# An antibody Fv against 3-dehydroquinate dehydratase

The target, 3-dehydroquinate dehydratase: MKILVIQGPNLNMLGHRDPRLYGMVTLDQIHEIMQTFVKQGNLDVELEFFQTNFEGEIIDKIQESVGSDYEGIIINPGAFSHTSIAIADAIMLAGKPVIEVHLTNIQAREEFRKNSYTGAACGGVIMGFGPLGYNMALMAMVNILAEMKAFQEAQKNNPNNPINNQK

The starting Fv: VH: EVQLVESGGGLVKPGGSLKLSCTASGFTFSKYDMSWVRQTPEKRLEWVAFINKDGDRIYYPDTVKGRFTISRDNAENTLYLQMSSLKSEDTAIYYCARHDYGFPAYWGLGTTLTVSS VL: DIQMTQSPSSLSASLGGRVTITCKASQDTMHILAWYQHKPGKGPRLLIHYVLILAPGIPSRFSGSGSGRDYSFSISNLEPEDVATYYCLQLSSDDSFGAGTKLELK

Predicted structure:
């Protein structure tokens, strides 16, 4: 199964500022942790990573996933979570599972950060677990996709399904 | 097999200088971030210096900033720690460490620095 | 500056037993926390990173848990080779090691 991981604005700067104030963990290291999780779990998963600071590029990347071989999206939209109806609309039109991730617990932040417009469009939101949250999202995505495939197989054998019409 | 071998420790008087070296083998040195971490006589571990794989990101705690300089030579697979204005508080075993997953993961055996009158 | 309070400072346990060591942070570490084993004359050994992920080659009798500010490390089925000092490390905003826990066998 192929899963698209989208990283929003400023996430490319993780670990690039003073690590004594902002930590030493970089986005590449988060991606390495996810790849290690796939390998150690023997998961049949291919991860593709995409990072941008531009709202429109997130929308375009989600739109590219429509009709593609991507089966799910894990997204950290950064600050756009709190402002972007446009990304939320793109998520709703993706036609596949989308899980939102935040490194911090946004419910413990400033009032304007408590709303996630993009999170409301997702199937679920994971927050407050730091880099580990991405592995949690990946495990959830794998289970969701496995359940969807099992349901689709059951529908192929369902006599009430129009696809099973004889002819 | 990852190997890190520290050298250059010794006895130095307060105010003195010393350069530590760490020779790396068994991996592609230029692909990894590196650190120096020390263990004090009280058995506390203290991060001393960090350098990223490209050498363009270097960080020190306030206790050593301005006195210690980390550097690397990726062609020679060697990490360095130049120490100056040494104090008795700098007495420790100094470890070279390779970072994996953002953490110091593989450590050498250490080299001992003693700063004493 | 995140302060790490590691407890206990020392402990004794029997072979085959189980021990638990804790680290409490002054602030949320965002799960950027690791556990190390250190034996005299050797370099520290990474056991667990990101709270609960075992480093390569580390047996499953080592485990970690916790969230926010409160983290635990456990060794089950204690063996003679587990005699060591154990440290936590956080890297979320700066770096800080716990003070260490010396494990001895009865």
């Amino acid at each position: 199964m192929k899963i698209l991981v989208i990283q929003g604005p400023n996430l490319n700067m993780l670990g690039h500022r003073d690590p004594r104030l902002y930590g030493m963990v970089t986005l590449d290291q988060i991606h390495e942790i996810m790849q290690t999780f796939v390998k150690q779990g023997n998961l049949d998963v291919e991860l593709e990573f995409f990072q941008t600071n531009f709202e429109g590029e997130i929308i375009d990347k989600i739109q590219e996933s429509v009709g593609s071989d991507y089966e799910g999206i894990i997204i950290n939209p950064g600050a756009f979570s709190h402002t972007s109806i446009a990304i939320a609309d793109a998520i709703m039109l993706a036609g596949k599972p989308v899980i939102e991730v935040h490194l911090t617990n946004i419910q413990a932040r400033e009032e304007f950060r408590k709303n996630s417009y993009t999170g409301a469009a997702c199937g679920g939101v994971i927050m407050g677990f730091g880099p580990l949250g991405y592995n949690m999202a990946l495990m959830a995505m794998v289970n969701i996709l496995a359940e969807m495939k099992a349901f689709q197989e059951a529908q192929k054998n369902n006599p009430n399904n129009p696809i099973n019409n004889q002819k | 097999e990852v190997q890190l071998v520290e050298s250059g420790g010794g006895l130095v008087k307060p105010g003195g200088s010393l350069k530590l070296s760490c020779t790396a083998s068994g991996f592609t040195f230029s692909k990894y971030d590196m650190s120096w971490v020390r263990q004090t006589p009280e058995k506390r571990l203290e991060w001393v210096a960090f350098i990223n794989k490209d050498g363009d990101r270097i960080y020190y705690p306030d206790t050593v900033k301005g006195r210690f300089t980390i550097s690397r030579d990726n062609a020679e697979n060697t990490l360095y720690l130049q120490m100056s204005s040494l104090k008795s508080e700098d007495t420790a075993i100094y470890y070279c460490a390779r970072h994996d997953y953002g953490f110091p993961a593989y450590w050498g055996l250490g080299t001992t620095l003693t700063v004493s009158s | 500056d995140i302060q790490m309070t590691q407890s206990p400072s020392s402990l004794s346990a029997s072979l085959g037993g189980r021990v638990t060591i804790t680290c409490k942070a002054s602030q949320d570490t965002m799960h950027i926390l690791a556990w190390y084993q250190h034996k005299p004359g050797k370099g520290p050994r990474l056991l667990i990173h990101y709270v609960l992920i075992l480093a390569p080659g580390i047996p499953s009798r080592f485990s970690g848990s916790g969230s926010g500010r409160d983290y635990s490390f456990s060794i089950s089925n204690l063996e003679p080779e587990d005699v060591a000092t154990y440290y936590c490390l956080q890297l979320s905003s700066d770096d800080s090691f716990g003070a260490g826990t010396k494990l001895e066998l009865k």

The site draws on three stretches of the target. The first runs from Gly15, through helical Pro19 and Arg20 and a loop carrying Gly23, Met24 and Val25, into a helix bearing Gln29, Glu32 and Ile33. The second is a loop at Leu103 and Thr104. The third passes from a loop at Phe129 and Gly130 into a helix with Pro131, Leu132 and Asn135.

All structures and binding effects here are predictions, and none has been measured. Each step alters the current lead and is compared with it. Antibody residues are labelled heavy or light and numbered sequentially along each chain.

## CDR-H2 and the light-chain loops

The first step, heavy R57P in CDR-H2, leaves predicted binding about the same. Proline removes a positive charge and restricts the backbone, but neither this variant nor the starting Fv can be placed reliably on the target. The starting Fv remains the lead.

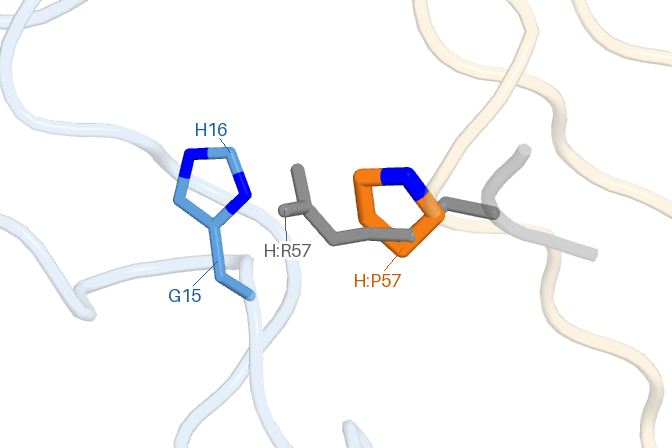
Heavy R57P with target Gly15 and His16, showing the old side chain in gray, the new one in orange and target residues in blue. Here and below, any dashes link polar atoms that lie close in one sampled model; the text counts only contacts that most of the models share.

Light L91P, in CDR-L3, also makes no real difference to predicted binding and is set aside. It costs the loop a hydrophobic side chain and a backbone NH, and the docking stays too uncertain to interpret.

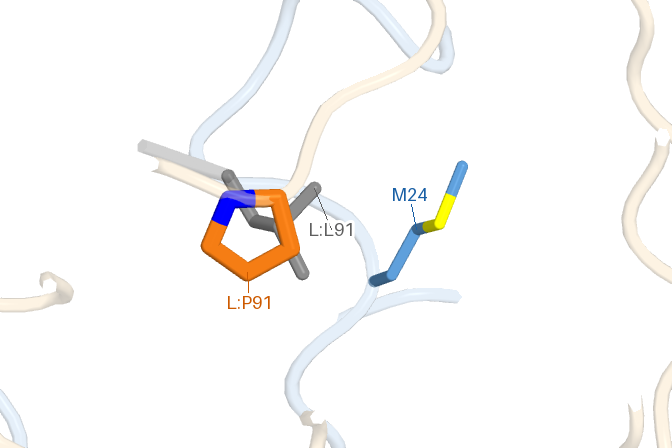
Light L91P with target Met24.

Light L52R, in CDR-L2, is predicted to impair binding and is dropped. A long, charged side chain may suit this position less than leucine does, though without a dependable model of either complex that is a guess.

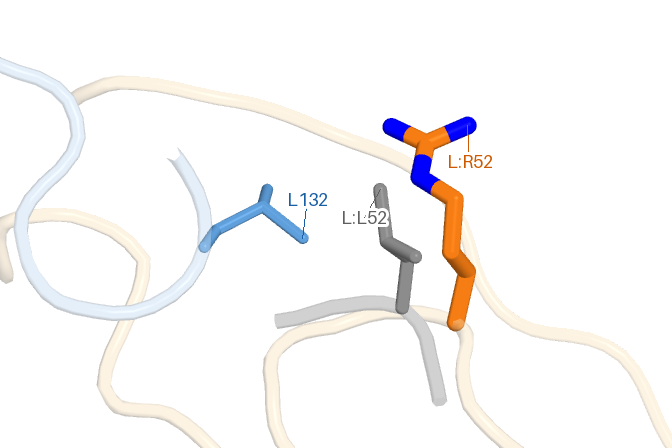
Light L52R with target Leu132.

Light M30N, in CDR-L1, is predicted to improve binding and becomes the current lead. The Fv now takes a defined position, with light Asn30 hydrogen-bonded to the backbone of target Gly130. Glycine leaves its backbone accessible, so a short polar amide plausibly fits here better than a long, nonpolar methionine.

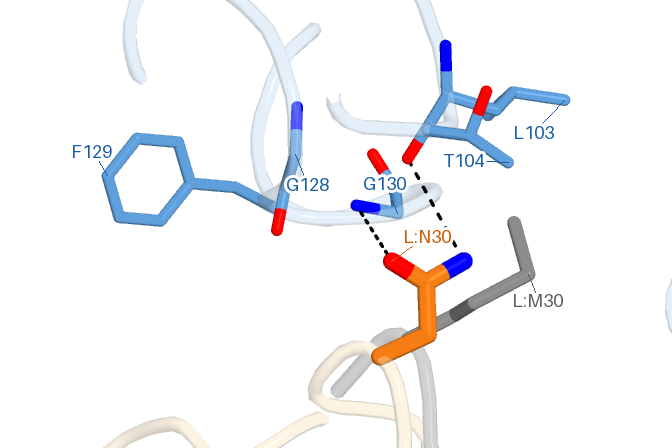
Light M30N with target Leu103, Thr104, Gly128, Phe129 and Gly130.

Together, light I32K in CDR-L1 and light D94Y in CDR-L3 are predicted to impair binding severely. In the lead, light Ile32 rests against target Val25 and Pro131, while light Asp94 makes a main-chain hydrogen bond with target Pro19 and lies along Arg20. The variant has no reliable placement and is discarded. Putting a charge against two nonpolar residues is a likely cost, but the bulky tyrosine could also contribute.

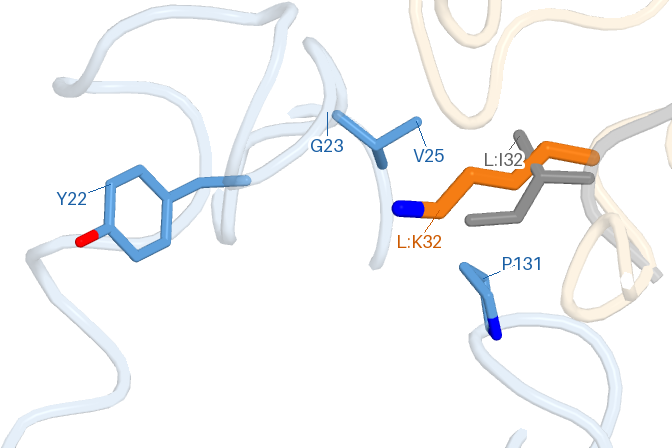
Light I32K with target Tyr22, Gly23, Val25 and Pro131.

The next step pairs light I53T in CDR-L2 with light D94E, and is predicted to impair binding. Light Glu94 keeps the aspartate's contacts with target Pro19 and Arg20. Light Ile53 grazes target Leu132 and Asn135, whereas the threonine only brushes Gln40, and heavy Trp47 loses its packing against target Met24. Reduced nonpolar contact may be the cause, though neither substitution can be singled out. Both are dropped.

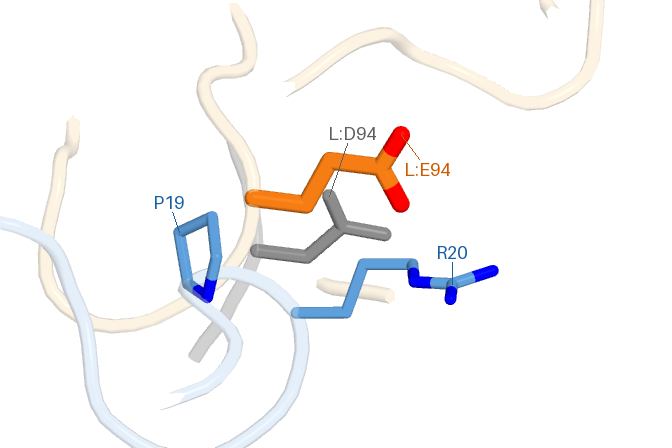
Light D94E with target Pro19 and Arg20.

## CDR-H3 and its light-chain neighbours

Heavy Y101L, in CDR-H3, leaves predicted binding essentially unchanged, so the lead stands. Leucine sits against target Glu32 and Ile33 just as tyrosine does, suggesting that this face of the helix needs neither the aromatic ring nor its hydroxyl.

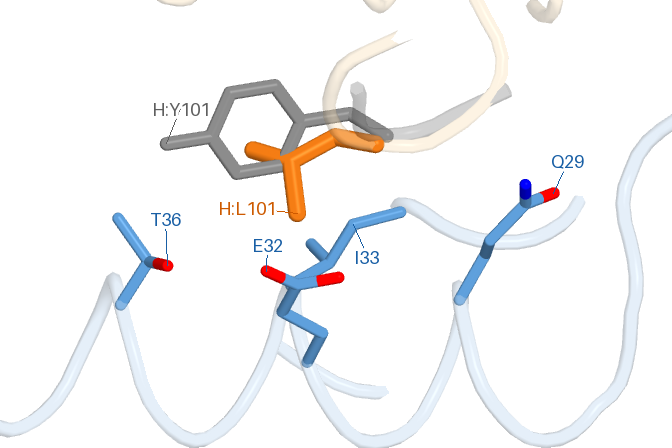
Heavy Y101L with target Gln29, Glu32, Ile33 and Thr36.

Light N30K, combined with light S92T in CDR-L3, is predicted to impair binding greatly and is not kept. The lead uses both positions to hydrogen-bond with target backbone: light Asn30 with Gly130, and the main chain of light Ser92 with Gly23. The variant no longer docks convincingly. Lysine may be too long for the first site, or threonine's branch may disturb the loop at the second.

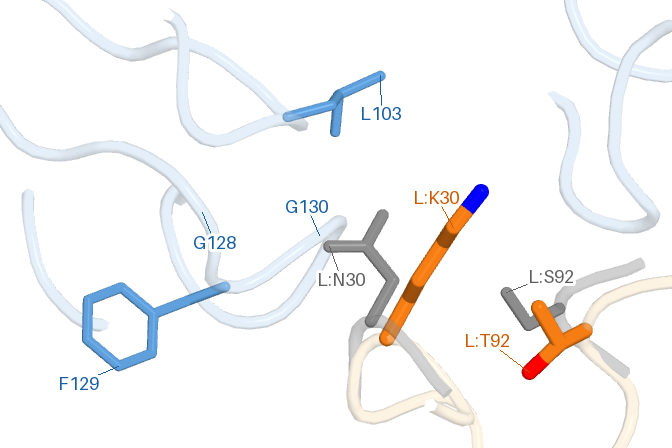
Light N30K and S92T, with target Leu103, Gly128, Phe129 and Gly130.

Heavy Y101L returns alongside heavy G102A, and the pair is predicted to improve binding. Heavy Leu101 retains the packing against target Glu32 and Ile33. Where heavy Gly102 only skims target Gln29, alanine settles against Val25. Light Leu91 gains packing and a main-chain hydrogen bond with target Met24, although the bonds from light Asn30 and Ser92 to target Gly130 and Gly23 are lost. Since Y101L alone is neutral, the alanine probably makes the difference, at least beside leucine, perhaps by filling a small gap or stiffening the loop. Both substitutions carry forward.

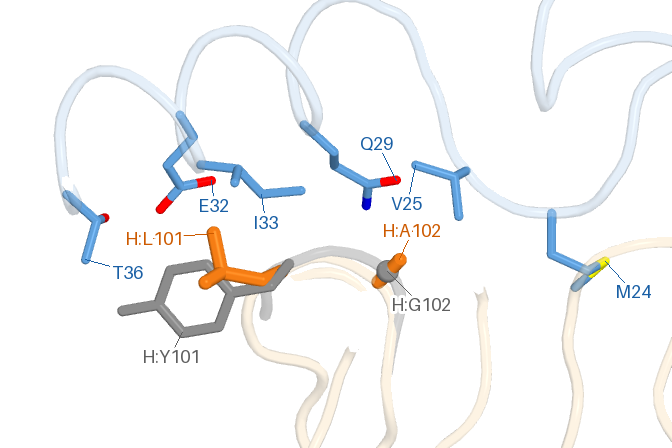
Heavy Y101L and G102A with target Met24, Val25, Gln29, Glu32, Ile33 and Thr36.

## The surface around target Gly130 and Leu132

With light I53M, predicted binding holds about level, and the lead keeps its isoleucine. Both side chains lie against target Leu132, so the longer, more flexible methionine seems to offer nothing extra.

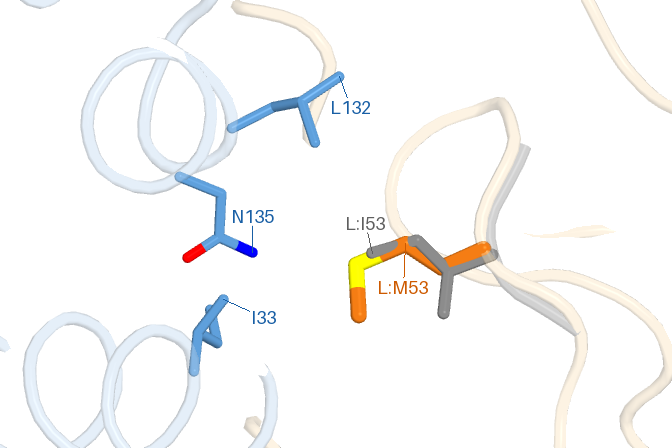
Light I53M with target Ile33, Leu132 and Asn135.

Light N30D is predicted to impair binding and is rejected. In this lead, light Asn30 makes only glancing contact with target Leu103, Thr104 and Phe129 through Pro131, and aspartate keeps just the latter stretch. Farther away, light Leu91 loses its bond to target Met24, and light Asp94 lets go of target Pro19 and Arg20. In exchange, heavy Tyr59 meets target Met24, and light Ser93 makes a main-chain bond with target Arg20. Aspartate adds a charge and lacks the amide's hydrogen-bond donor, which may suit the target's Gly130 loop poorly and shift the whole Fv.

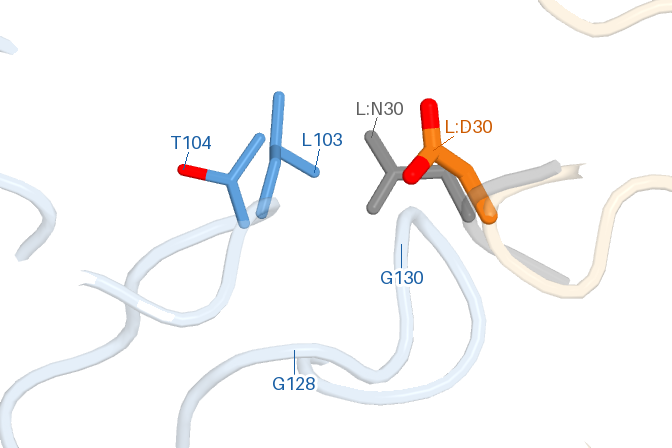
Light N30D with target Leu103, Thr104, Gly128 and Gly130.

## From target Gly15 to the Gln29 helix

Light D95M, in CDR-L3, is predicted to improve binding and joins the lead. The aspartate has no consistent partner on the target, while methionine just reaches target Met24. Heavy Tyr59 also gains packing against that residue, and light Ser93 against target Arg20. The direct contact is slight, so the benefit may come from removing a charge near a nonpolar surface and letting the neighbours settle.

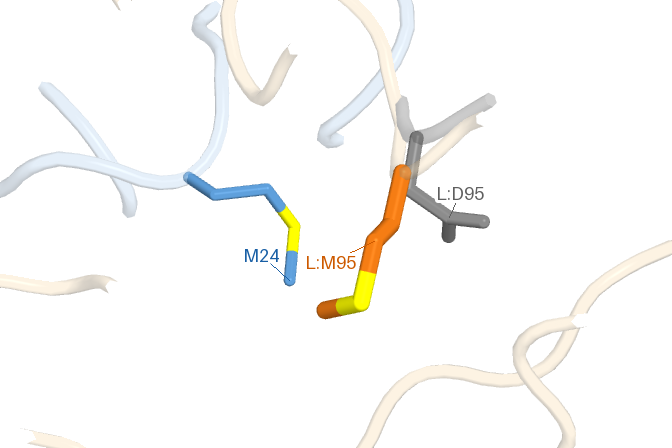
Light D95M with target Met24.

Heavy R57K plus light Y50N, in CDR-L2, is predicted to impair binding sharply. In the lead, heavy Arg57 hydrogen-bonds to the backbone of target Gly15 and leans on His16, while light Tyr50 covers target Ile33 and Pro131. Lysine keeps the charge but not arginine's bonding geometry, and asparagine lacks the ring's broad surface. Either could explain why the variant has no clear docking position, and neither is retained.

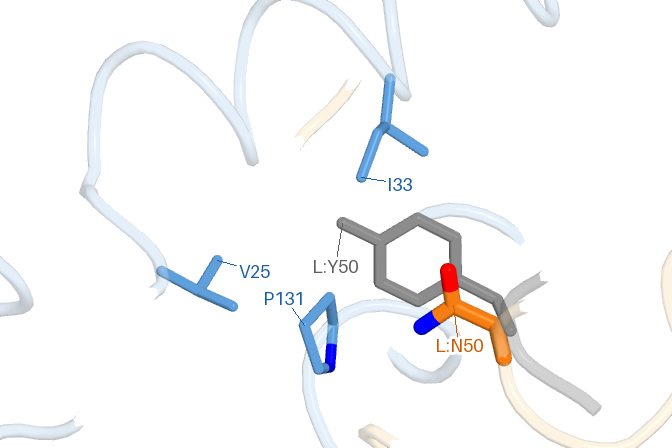
Light Y50N with target Val25, Ile33 and Pro131.

Light D94L is predicted to improve binding and gives a new lead. Leucine keeps the main-chain bond to target Pro19 and the contact with Arg20, and adds packing against the proline itself. Light Asp1, in the framework, gains a salt bridge with target Arg20, and light Ser92 recovers its bond to target Gly23. An aliphatic side chain probably suits the proline ring and the arginine's stem better than a carboxylate does. Tyrosine and glutamate appear here only in paired steps, so their own effects are unknown.

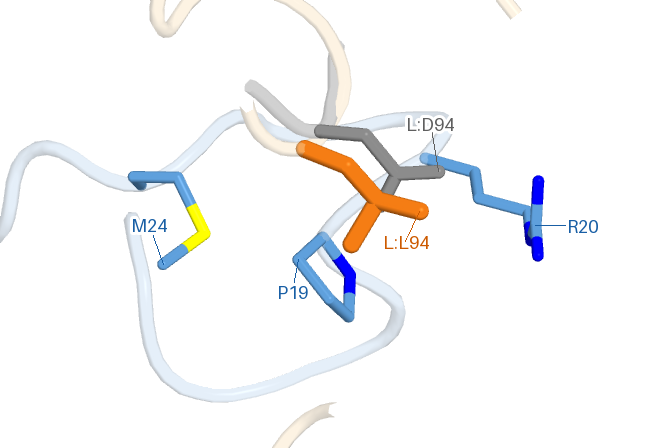
Light D94L with target Pro19, Arg20 and Met24.

Combining heavy L101G with light S92D is predicted to impair binding, and the lead is unchanged. Glycine gives up the packing against target Glu32 and Ile33. Its backbone bonds to target Gln29 instead, while heavy Asp33 loses its own bond to that residue. Light Asp92 lacks the serine's main-chain bond and merely skirts target Pro19 and Gly23. Both sites lose something, so the cost cannot be assigned to one.

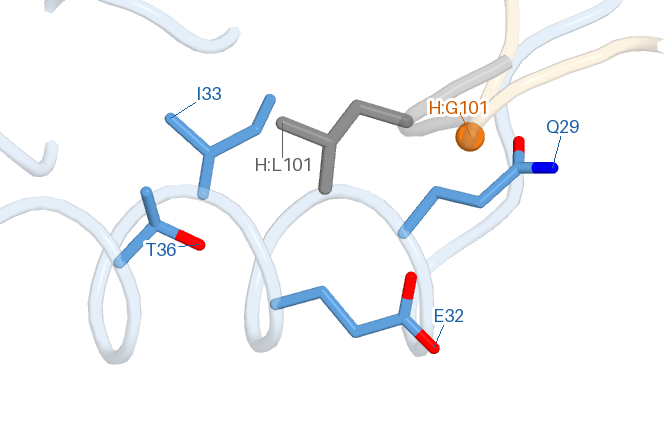
Heavy L101G with target Gln29, Glu32, Ile33 and Thr36.

## The patch at target Val25 and Pro131

Light I32F is predicted to impair binding by a wide margin and is discarded. Phenylalanine still contacts target Val25 and Pro131, and heavy Arg57 gains packing against target Gly15. However, heavy Ala102 leaves target Val25, light Leu52 leaves target Leu132, and light Asn30 loses the bond to target Gly130 that the lead has by now regained. The larger ring appears to prop the surfaces apart.

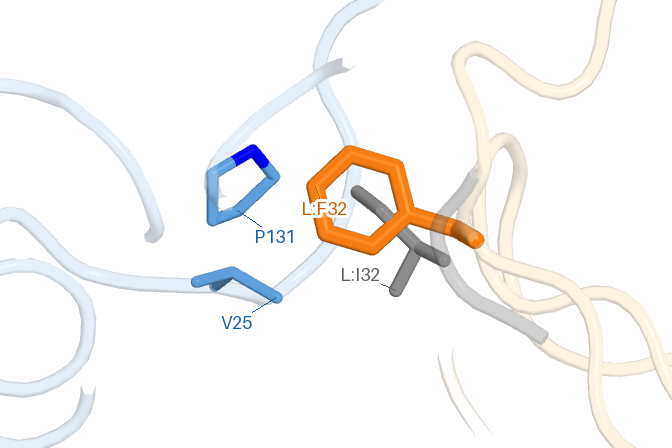
Light I32F with target Val25 and Pro131.

## The whole interface

The best design carries heavy Y101L and G102A with light M30N, D94L and D95M. It is predicted to bind far better than the starting Fv, and its interface is modelled with confidence.

Its sequence: VH: EVQLVESGGGLVKPGGSLKLSCTASGFTFSKYDMSWVRQTPEKRLEWVAFINKDGDRIYYPDTVKGRFTISRDNAENTLYLQMSSLKSEDTAIYYCARHDLAFPAYWGLGTTLTVSS VL: DIQMTQSPSSLSASLGGRVTITCKASQDTNHILAWYQHKPGKGPRLLIHYVLILAPGIPSRFSGSGSGRDYSFSISNLEPEDVATYYCLQLSSLMSFGAGTKLELK

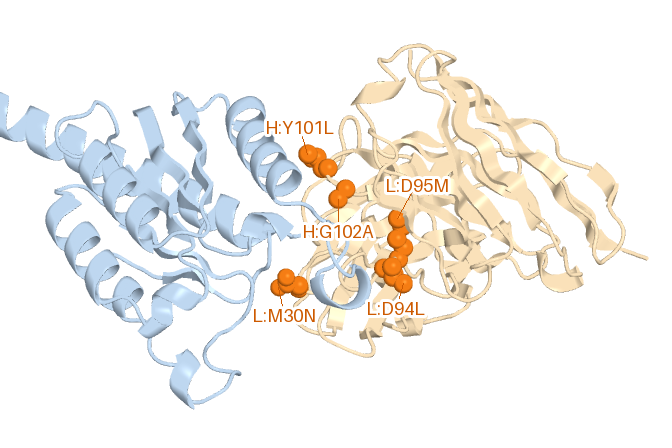
The final complex, with the target in pale blue, the Fv in pale orange and side chains that differ from the start as orange spheres.

The predictions favor closely fitted nonpolar side chains over target Val25, Ile33, Pro131 and Leu132. That means isoleucine at light 32, alanine at heavy 102 and a substantial side chain such as leucine at heavy 101. Light Tyr50 and Leu52 extend this surface, and light 53 accepts isoleucine or methionine.

Around target Pro19 to Met24, they favor leucine and methionine over aspartate at light 94 and 95, with the main chain of light 91, 92 and 94 bonding to the target's backbone. Heavy Phe50 and Tyr59 help enclose target Met24. Polar contacts complete the site: a neutral amide at light 30 for target Gly130, heavy Arg57 and Tyr59 for target Gly15, heavy Asp33 for target Gln29, and the framework's light Asp1 and heavy Asp62 for target Arg20.

The single substitutions predicted to impair binding argue against aromatic bulk at light 32, a negative charge at light 30 and arginine at light 52. Less directly, the paired steps caution against lysine at light 30 or 32, replacing light Ser92 or heavy Arg57, and stripping away the packing at light 50 or heavy 101.